User: The target is large ribosomal subunit protein uL16A.

Target sequence: MARRPARCYRYCKNKPYPKSRYNRAVPDSKIRIFDLGRKRAGVDEFPLCIHLVSNEYEQITSEALEAARICANKYLVKIGGKDSFHLRVRAHPFHVVRINKMLSCAGADRLQTGMRHAFGKPNGLVARVNIGQILMSVRTKDSSRATAIEALRRCQYKFPGQQRIIVSKKWGFSQYARDEYIEKRSRGEIIPDGCYAKFLNKRGSLQEKLDLFPEASFNLA

Starting binder: EEDFTEEDLYLSTLYSGVIEANPEKEISMEEFRRLLRRKGFSAFDFASFNFSPEEARRLFEYLLQ

This is the structural model for those sequences.
């Protein structure tokens, strides 16, 4: 059976409808890997951060997210090699879209009744995105700025709406402005913590987040 | 508006995850920002998390306390 075009699911017409024990037989997401490249690189290694930001309130299929991920990764690997960047897809396709499959070999007179009462079956997964929501991020070396921008520019063709590319003022994926990071790092006030950094005098920040989200992972995989 | 602050980008990203996990709640992004600030967080504190719906629900419950 042919897959419905993504344009059928572009607009948010229904409330969020996630997979649950009451919402079964949901197809697997096409996108399953959200981090690529040298994702275990320390925070000091990749100072540059660039975002691809949605300018639309829309739904983006898991297939579109996967296509964009492959597109960006392919270009980044081609130019800088697979260890030259950390690519992250930040949109997750949790919303289940439905289809009402009207199959009739019997007769036209029963079709009308079925359409009136049909509750569609799960047909795929989409990410519901807001204006200003980050879809994808890249952290890399400053020398690769143009490469990262072009990789994300190519991803724009994989999404239905308009996106903007924004160069972050922060150091990598950290919370610190670049000047602040350099100063505090040189004074020893912050230390590396994986792809993230923490302020030594701000106790419990990372542990506090871990306590809130025991299933959350800071390891990229 | 064409000028997004970087905090607004991360806030919108985090807010979207929370709303998907709590479909019955109707809070604005500004109300969500106030809840974060009340607990001493900014949206940047969650930059490294990949949220499941369950994790998003737990965050929201914590913020409401």
């Amino acid at each position: 059976m042919a897959r419905r075009p993504a344009r059928c699911y572009r607009y948010c017409k229904n409330k969020p409808y996630p997979k649950s024990r009451y919402n079964r037989a949901v197809p697997d997401s096409k996108i399953r890997i959200f981090d690529l490249g040298r994702k275990r690189a320390g925070v000091d290694e990749f100072p540059l951060c660039i975002h691809l930001v949605s300018n639309e309130y829309e739904q983006i299929t898991s297939e579109a997210l996967e296509a964009a991920r492959i597109c960006a990764n392919k270009y980044l690997v081609k130019i800088g090699g697979k260890d030259s960047f950390h690519l992250r897809v930040r949109a997750h396709p949790f919303h289940v879209v439905r289809i009402n499959k009207m199959l009739s070999c019997a007769g036209a007179d029963r079709l009308q009744t079925g359409m009136r009462h049909a509750f569609g079956k799960p047909n795929g997964l989409v990410a519901r995105v807001n204006i200003g929501q980050i879809l994808m991020s890249v952290r890399t070396k400053d020398s690769s700025r143009a490469t990262a921008i072009e990789a994300l520019r190519r991803c724009q063709y994989k999404f239905p709406g308009q996106q903007r590319i924004i160069v972050s003022k922060k150091w990598g994926f950290s919370q610190y402005a670049r000047d602040e990071y350099i100063e505090k790092r040189s004074r020893g006030e912050i230390i590396p913590d994986g792809c993230y950094a923490k302020f030594l005098n701000k106790r419990g920040s990372l542990q506090e987040k871990l306590d809130l989200f025991p299933e959350a992972s800071f390891n990229l995989a | 508006e064409e000028d997004f602050t970087e905090e607004d980008l991360y806030l919108s990203t985090l807010y979207s995850g929370v709303i998907e996990a709590n479909p019955e709640k109707e809070i604005s992004m500004e109300e969500f920002r106030r809840l974060l600030r009340r607990k001493g967080f900014s949206a940047f504190d969650f930059a490294s998390f990949n949220f499941s719906p369950e994790e998003a629900r737990r965050l929201f419950e914590y913020l409401l306390q």

All structures and binding effects here are predicted, not measured, and may be mistaken.

What does E2Y/P53V do in round 1?

Expert: It is predicted to be neutral. Neither binder position, 2 in a loop or 53 in helix 4, has reliable contacts, because the binder's placement is uncertain before and after. The starting design remains the parent, the one each edit builds on.

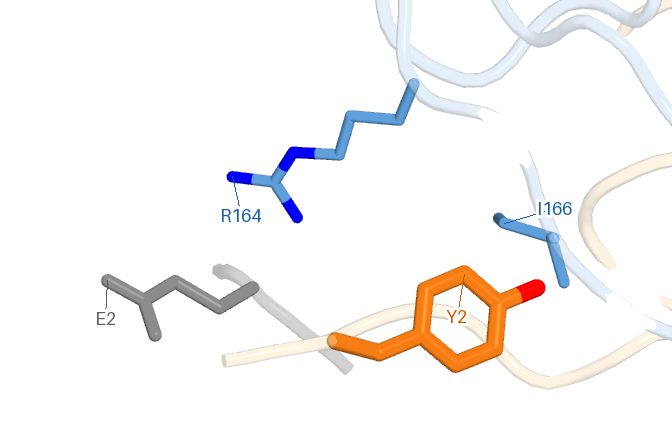
E2Y with target R164 and I166, the old binder overlaid on the new pose: old side chain gray, new orange, target residues blue. Only one of the repeated predictions is pictured each time, with dashes for its possible hydrogen bonds; only those that persist from model to model count as bonds in the text.

User: Round 2 tries E6S/E20D. How does it rank?

Expert: Lower, so it is dropped. Both edits shorten helix 1 side chains, but without a dependable pose, contacts cannot explain the decline.

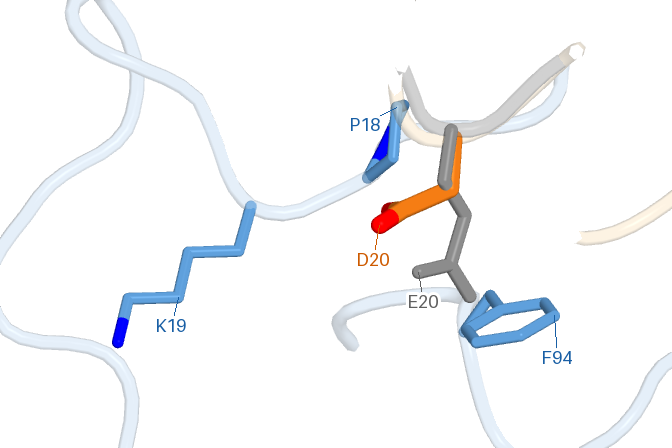
E20D with target P18, K19 and F94.

User: And N50L in round 3?

Expert: Predicted binding is essentially unchanged. Making this loop residue hydrophobic leaves the docking unresolved, and the parent stays.

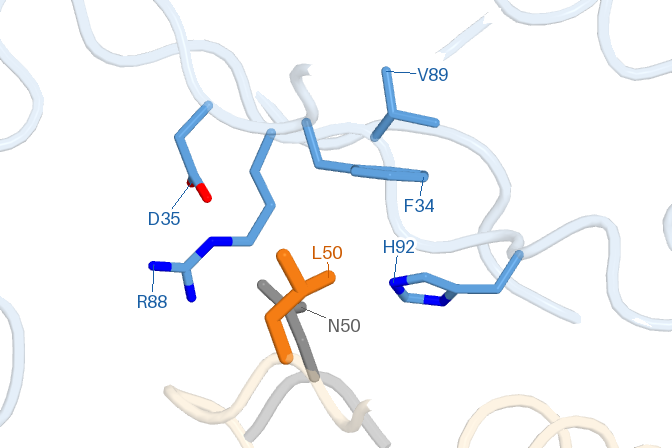
N50L with target D35, R88 and H92.

User: What about P23E in round 4?

Expert: It ranks about level with the parent and is not kept. Trading a rigid loop proline for an acid defines no interface.

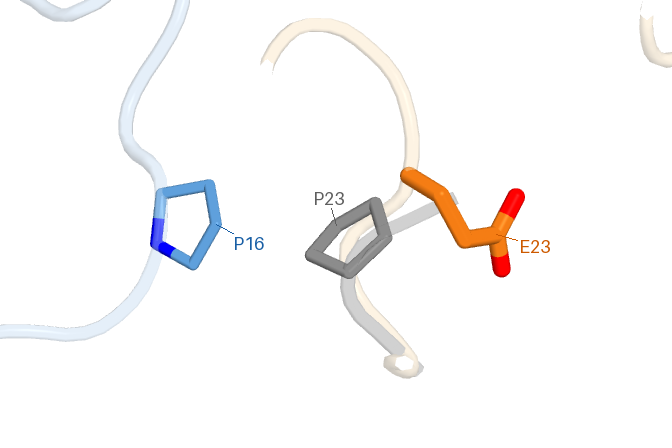
P23E with target P16.

User: How does T13K/S16Q fare in round 5?

Expert: Predicted affinity decreases, so the pair is discarded. Two small helix 1 hydroxyl residues become longer, with no trustworthy placement to show why that matters.

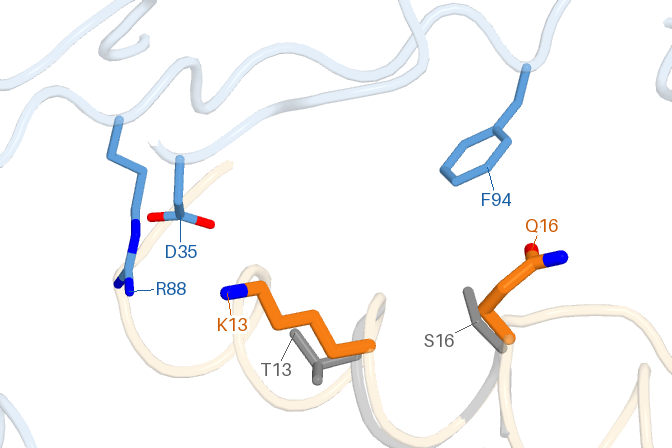
T13K/S16Q with target D35, R88 and F94.

User: And F41K/D45Q in round 6?

Expert: The pair is expected to be neutral and is left behind. A loop aromatic becomes charged and helix 3 loses an acid, but the pose remains uncertain.

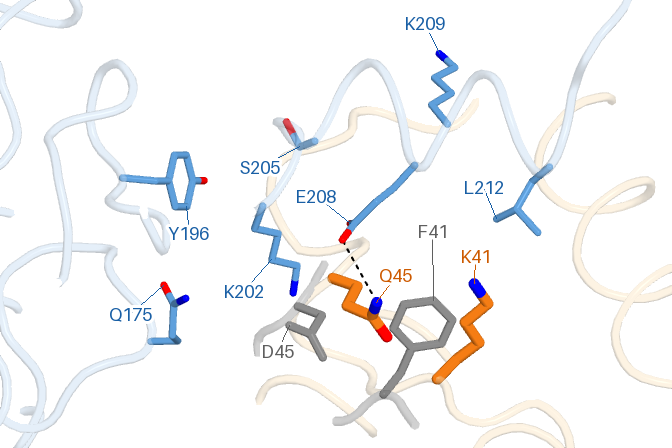
F41K/D45Q with target Q175, Y196 and K209.

User: What does E6L do in round 7?

Expert: It is expected to hurt, and the parent stays. This helix 1 glutamate may be useful, though neither version docks clearly enough to say how.

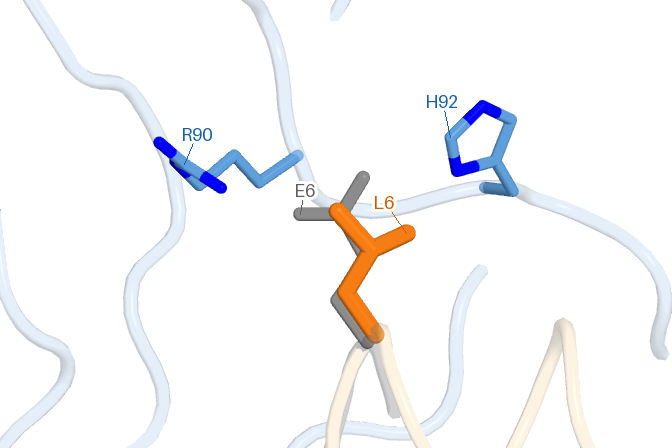
E6L with target R90 and H92.

User: What about T13M/P53F in round 8?

Expert: It ranks lower and is dropped. With these larger hydrophobic residues in helices 1 and 4, there are still no reliable contacts to interpret.

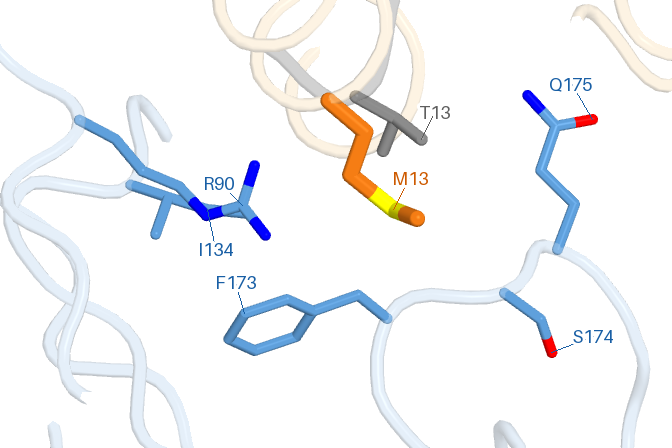
T13M with target R90, I134 and F173.

User: And E55M in round 9?

Expert: Predicted affinity stays about the same. Removing this helix 4 charge does not settle the pose, and the starting design is still the parent.

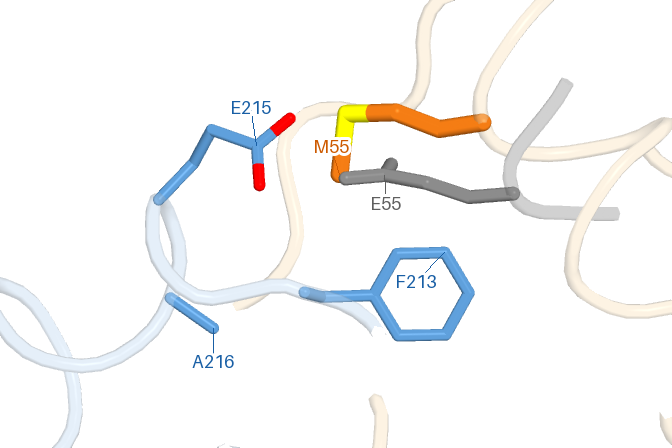
E55M with target F213, E215 and A216.

User: How does E20Q/S48R fare in round 10?

Expert: Predicted affinity increases greatly, making this the parent. The binder now has a well-defined pose. Its Q20, in helix 1, rests against target F94, A127 and R128 and hydrogen-bonds to the R128 backbone. Its loop residue R48 forms a salt bridge with target D193, lies against Y196 and L220, and makes a backbone hydrogen bond to R88.

Glutamine can donate hydrogen bonds where glutamate cannot, while arginine offers reach and positive charge that serine lacks. Either could drive the gain, since they arrive together.

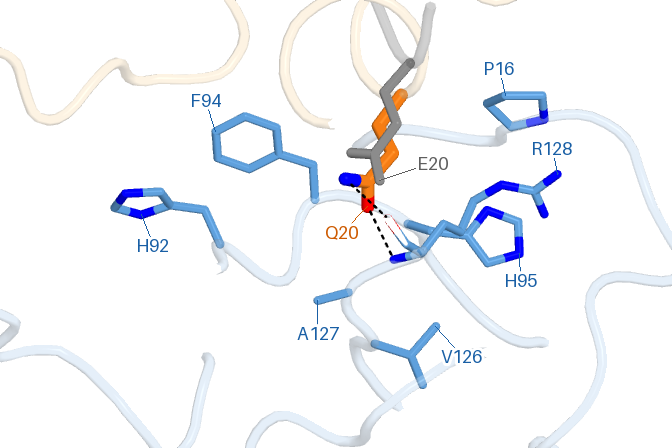
E20Q with target F94, A127 and R128.

User: What does Y10N/A47I do in round 11?

Expert: Predicted binding is sharply reduced, so neither edit is kept. Binder Y10, in helix 1, lies against target H51, R90 and I134, whereas asparagine offers only a hydrogen bond to R90. In helix 3, binder I47 adds packing with target R90, F173 and Y196 but loses alanine's backbone hydrogen bond to R90. Lost aromatic packing or crowding at position 47 may be responsible, despite new contacts elsewhere.

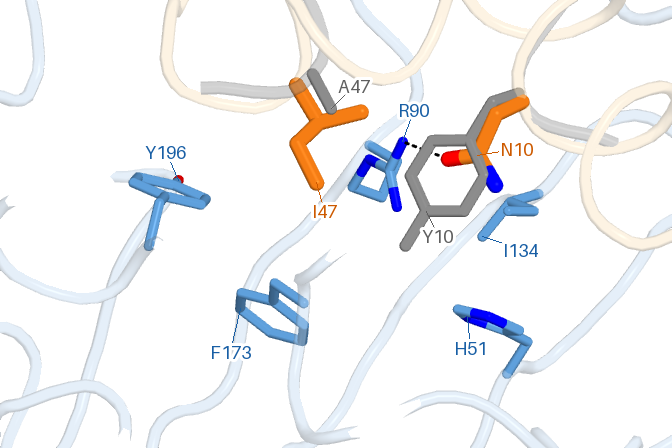
Y10N/A47I with target H51, R90, I134 and Y196.

User: And G17S/P53R in round 12?

Expert: It ranks higher and becomes the parent. In helix 4, binder R53 keeps proline's contact with target F94, extends to P18 and K19, and hydrogen-bonds to the K19 backbone. In helix 1, binder G17 only grazes target F94, and serine brushes both H92 and F94.

Elsewhere, binder Q20 and R48 gain hydrogen bonds to the target backbone, while binder F49 and N50 lose theirs to target R88. Arginine's reach is a plausible explanation, but its effect is not isolated.

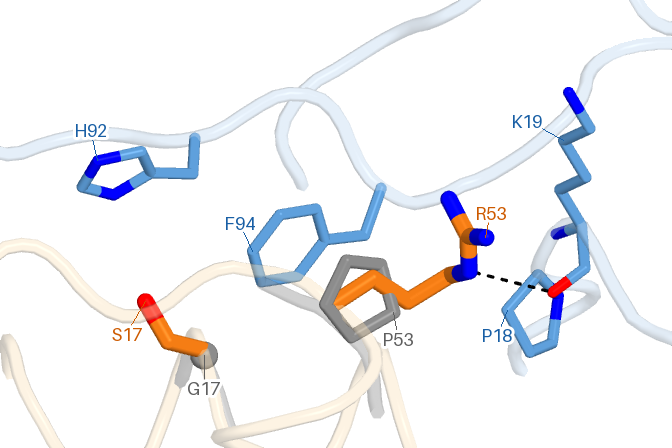
G17S/P53R with target P18, K19, H92 and F94.

User: What about F46K/R48N in round 13?

Expert: It is predicted to be strongly deleterious and is discarded. Binder F46, in helix 3, leans on target K209, whereas lysine finds no lasting partner. Binder N48 keeps the backbone hydrogen bonds to target R88 and Y196 and adds a bond to R90, but gives up the D193 salt bridge and L220 contact. The lost charge pair, lost aromatic packing, or both could explain the decline.

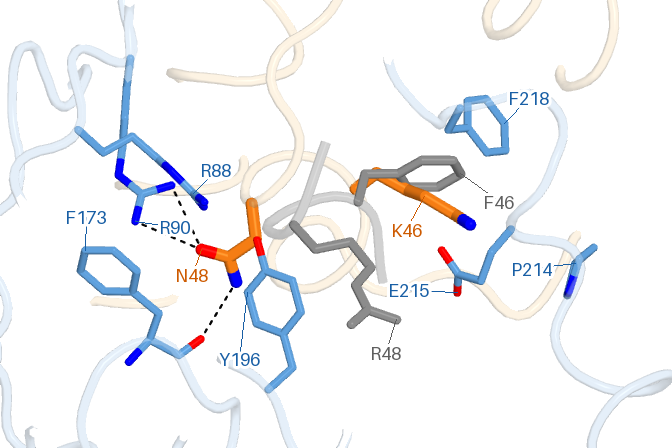
F46K/R48N with target R88, R90 and Y196.

User: How does T13D fare in round 14?

Expert: It ranks far lower, so threonine stays. Binder T13, in helix 1, fits against target R90 and Q133 and hydrogen-bonds to the I134 backbone. Aspartate instead forms salt bridges with target R90 and K170 in a different pose. Charge pairing apparently cannot replace threonine's close fit.

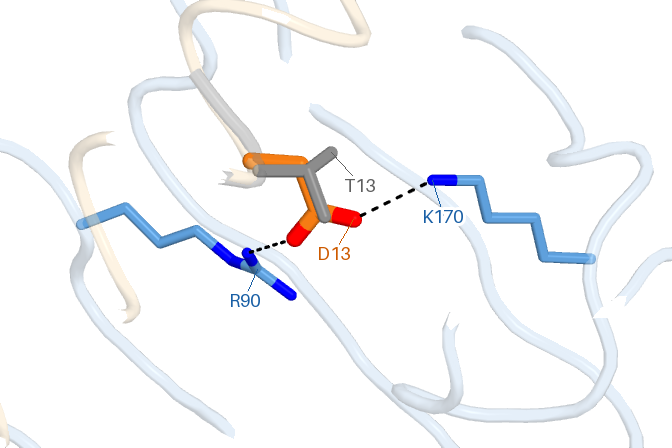
T13D with target R90 and K170, the old binder overlaid on the new pose.

User: And S16Y/Q20S in round 15?

Expert: Predicted affinity decreases steeply, and both helix 1 edits are dropped. Binder S16 hydrogen-bonds to target Q133 and the R128 backbone, while tyrosine bonds to N130 and lies against N130 and Q133. Shortening binder Q20 preserves contact with target F94 but removes hydrogen bonds to the H92, F94 and R128 backbones. Dismantling this network probably matters, though the edits cannot be separated.

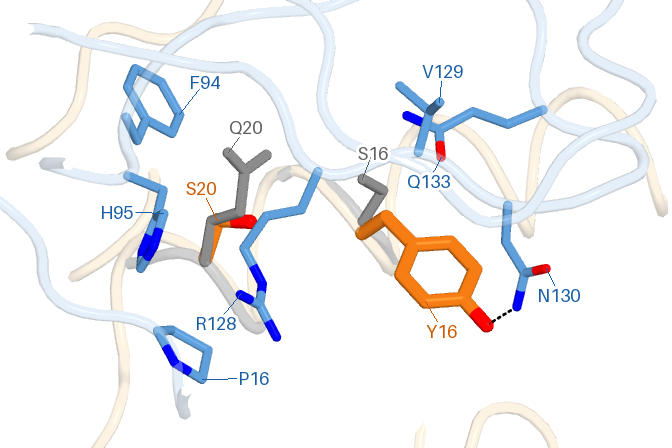
S16Y/Q20S with target F94, R128, N130 and Q133.

User: What does I19R do in round 16?

Expert: Predicted binding is improved, and this becomes the parent. Both isoleucine and arginine at this helix 1 position merely brush target P16, so the contacts do not explain the gain.

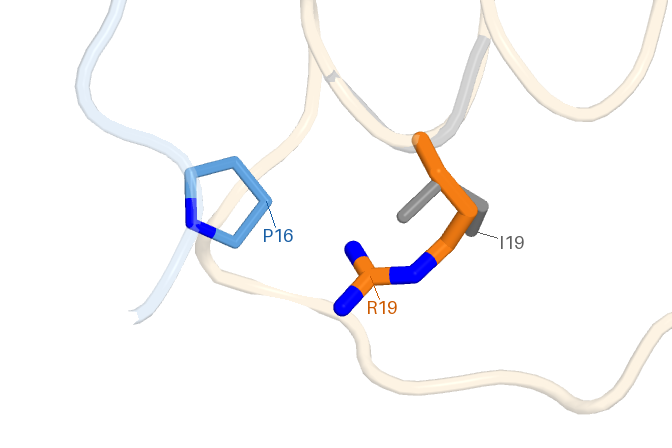
I19R with target P16.

User: What about E6K/F44A in round 17?

Expert: It is expected to hurt badly and is not kept. In the parent, helix 1 residue E6 hydrogen-bonds to target S168 and the K169 backbone and lies against K170, while helix 3 residue F44 meets target Q175. The variant can no longer be placed reliably. Lysine may be repelled by the target's lysines, and alanine removes an aromatic surface, so either could contribute.

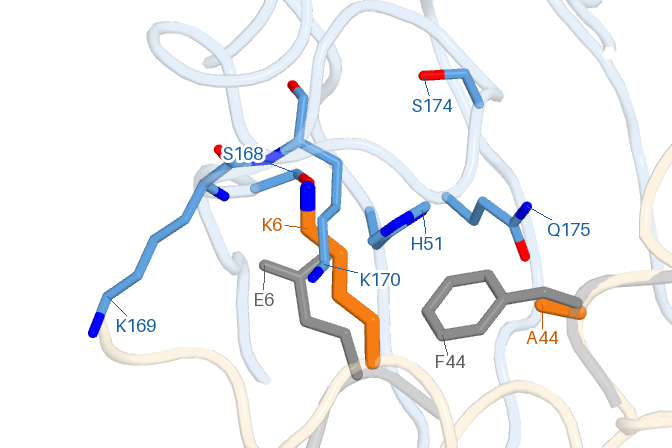
E6K/F44A with target S168, K169, K170 and Q175, the variant overlaid on the parent's pose.

User: Which design ranks highest overall?

Expert: The round 16 design, carrying G17S/I19R/E20Q/S48R/P53R. It ranks far above the start and has a confidently predicted interface.

Its sequence: EEDFTEEDLYLSTLYSSVRQANPEKEISMEEFRRLLRRKGFSAFDFARFNFSREEARRLFEYLLQ

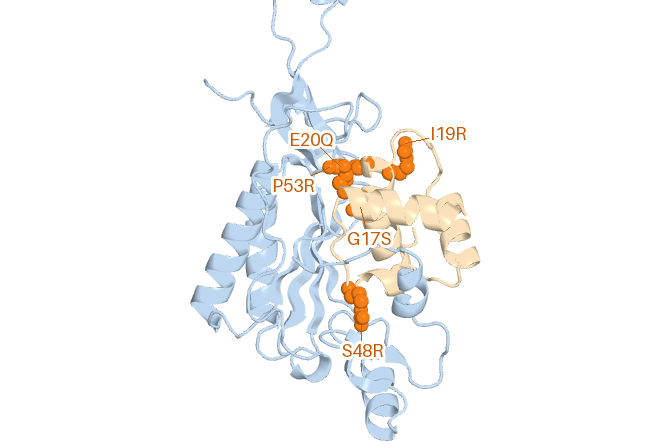
The final complex, target pale blue and binder pale orange, with side chains that differ from the start as orange spheres.

User: What does this target want from a binder?

Expert: The predictions favor a helix 1 that combines packing with hydrogen bonds to the target backbone. That means glutamate at binder position 6 beside target K169 and K170, hydrophobic L9 and aromatic Y10 against target I134, small hydroxyl residues at 13 and 16, and glutamine at 20 reaching target F94 and R128. Arginine at 19 is also favored, for unclear reasons.

Elsewhere, they favor a small residue at binder position 47, arginine at 48 pairing with target D193, and arginine at 53 reaching the target K19 backbone. Binder aromatics F41, F49, F51 and Y62 cover the target between L206 and F218. Many of these preferences rest on paired edits or contacts alone.

The predictions argue against aspartate at 13, and against combinations that put lysine at 6 or 46, add bulk at 16 or 47, or shorten 10, 20, 44 or 48.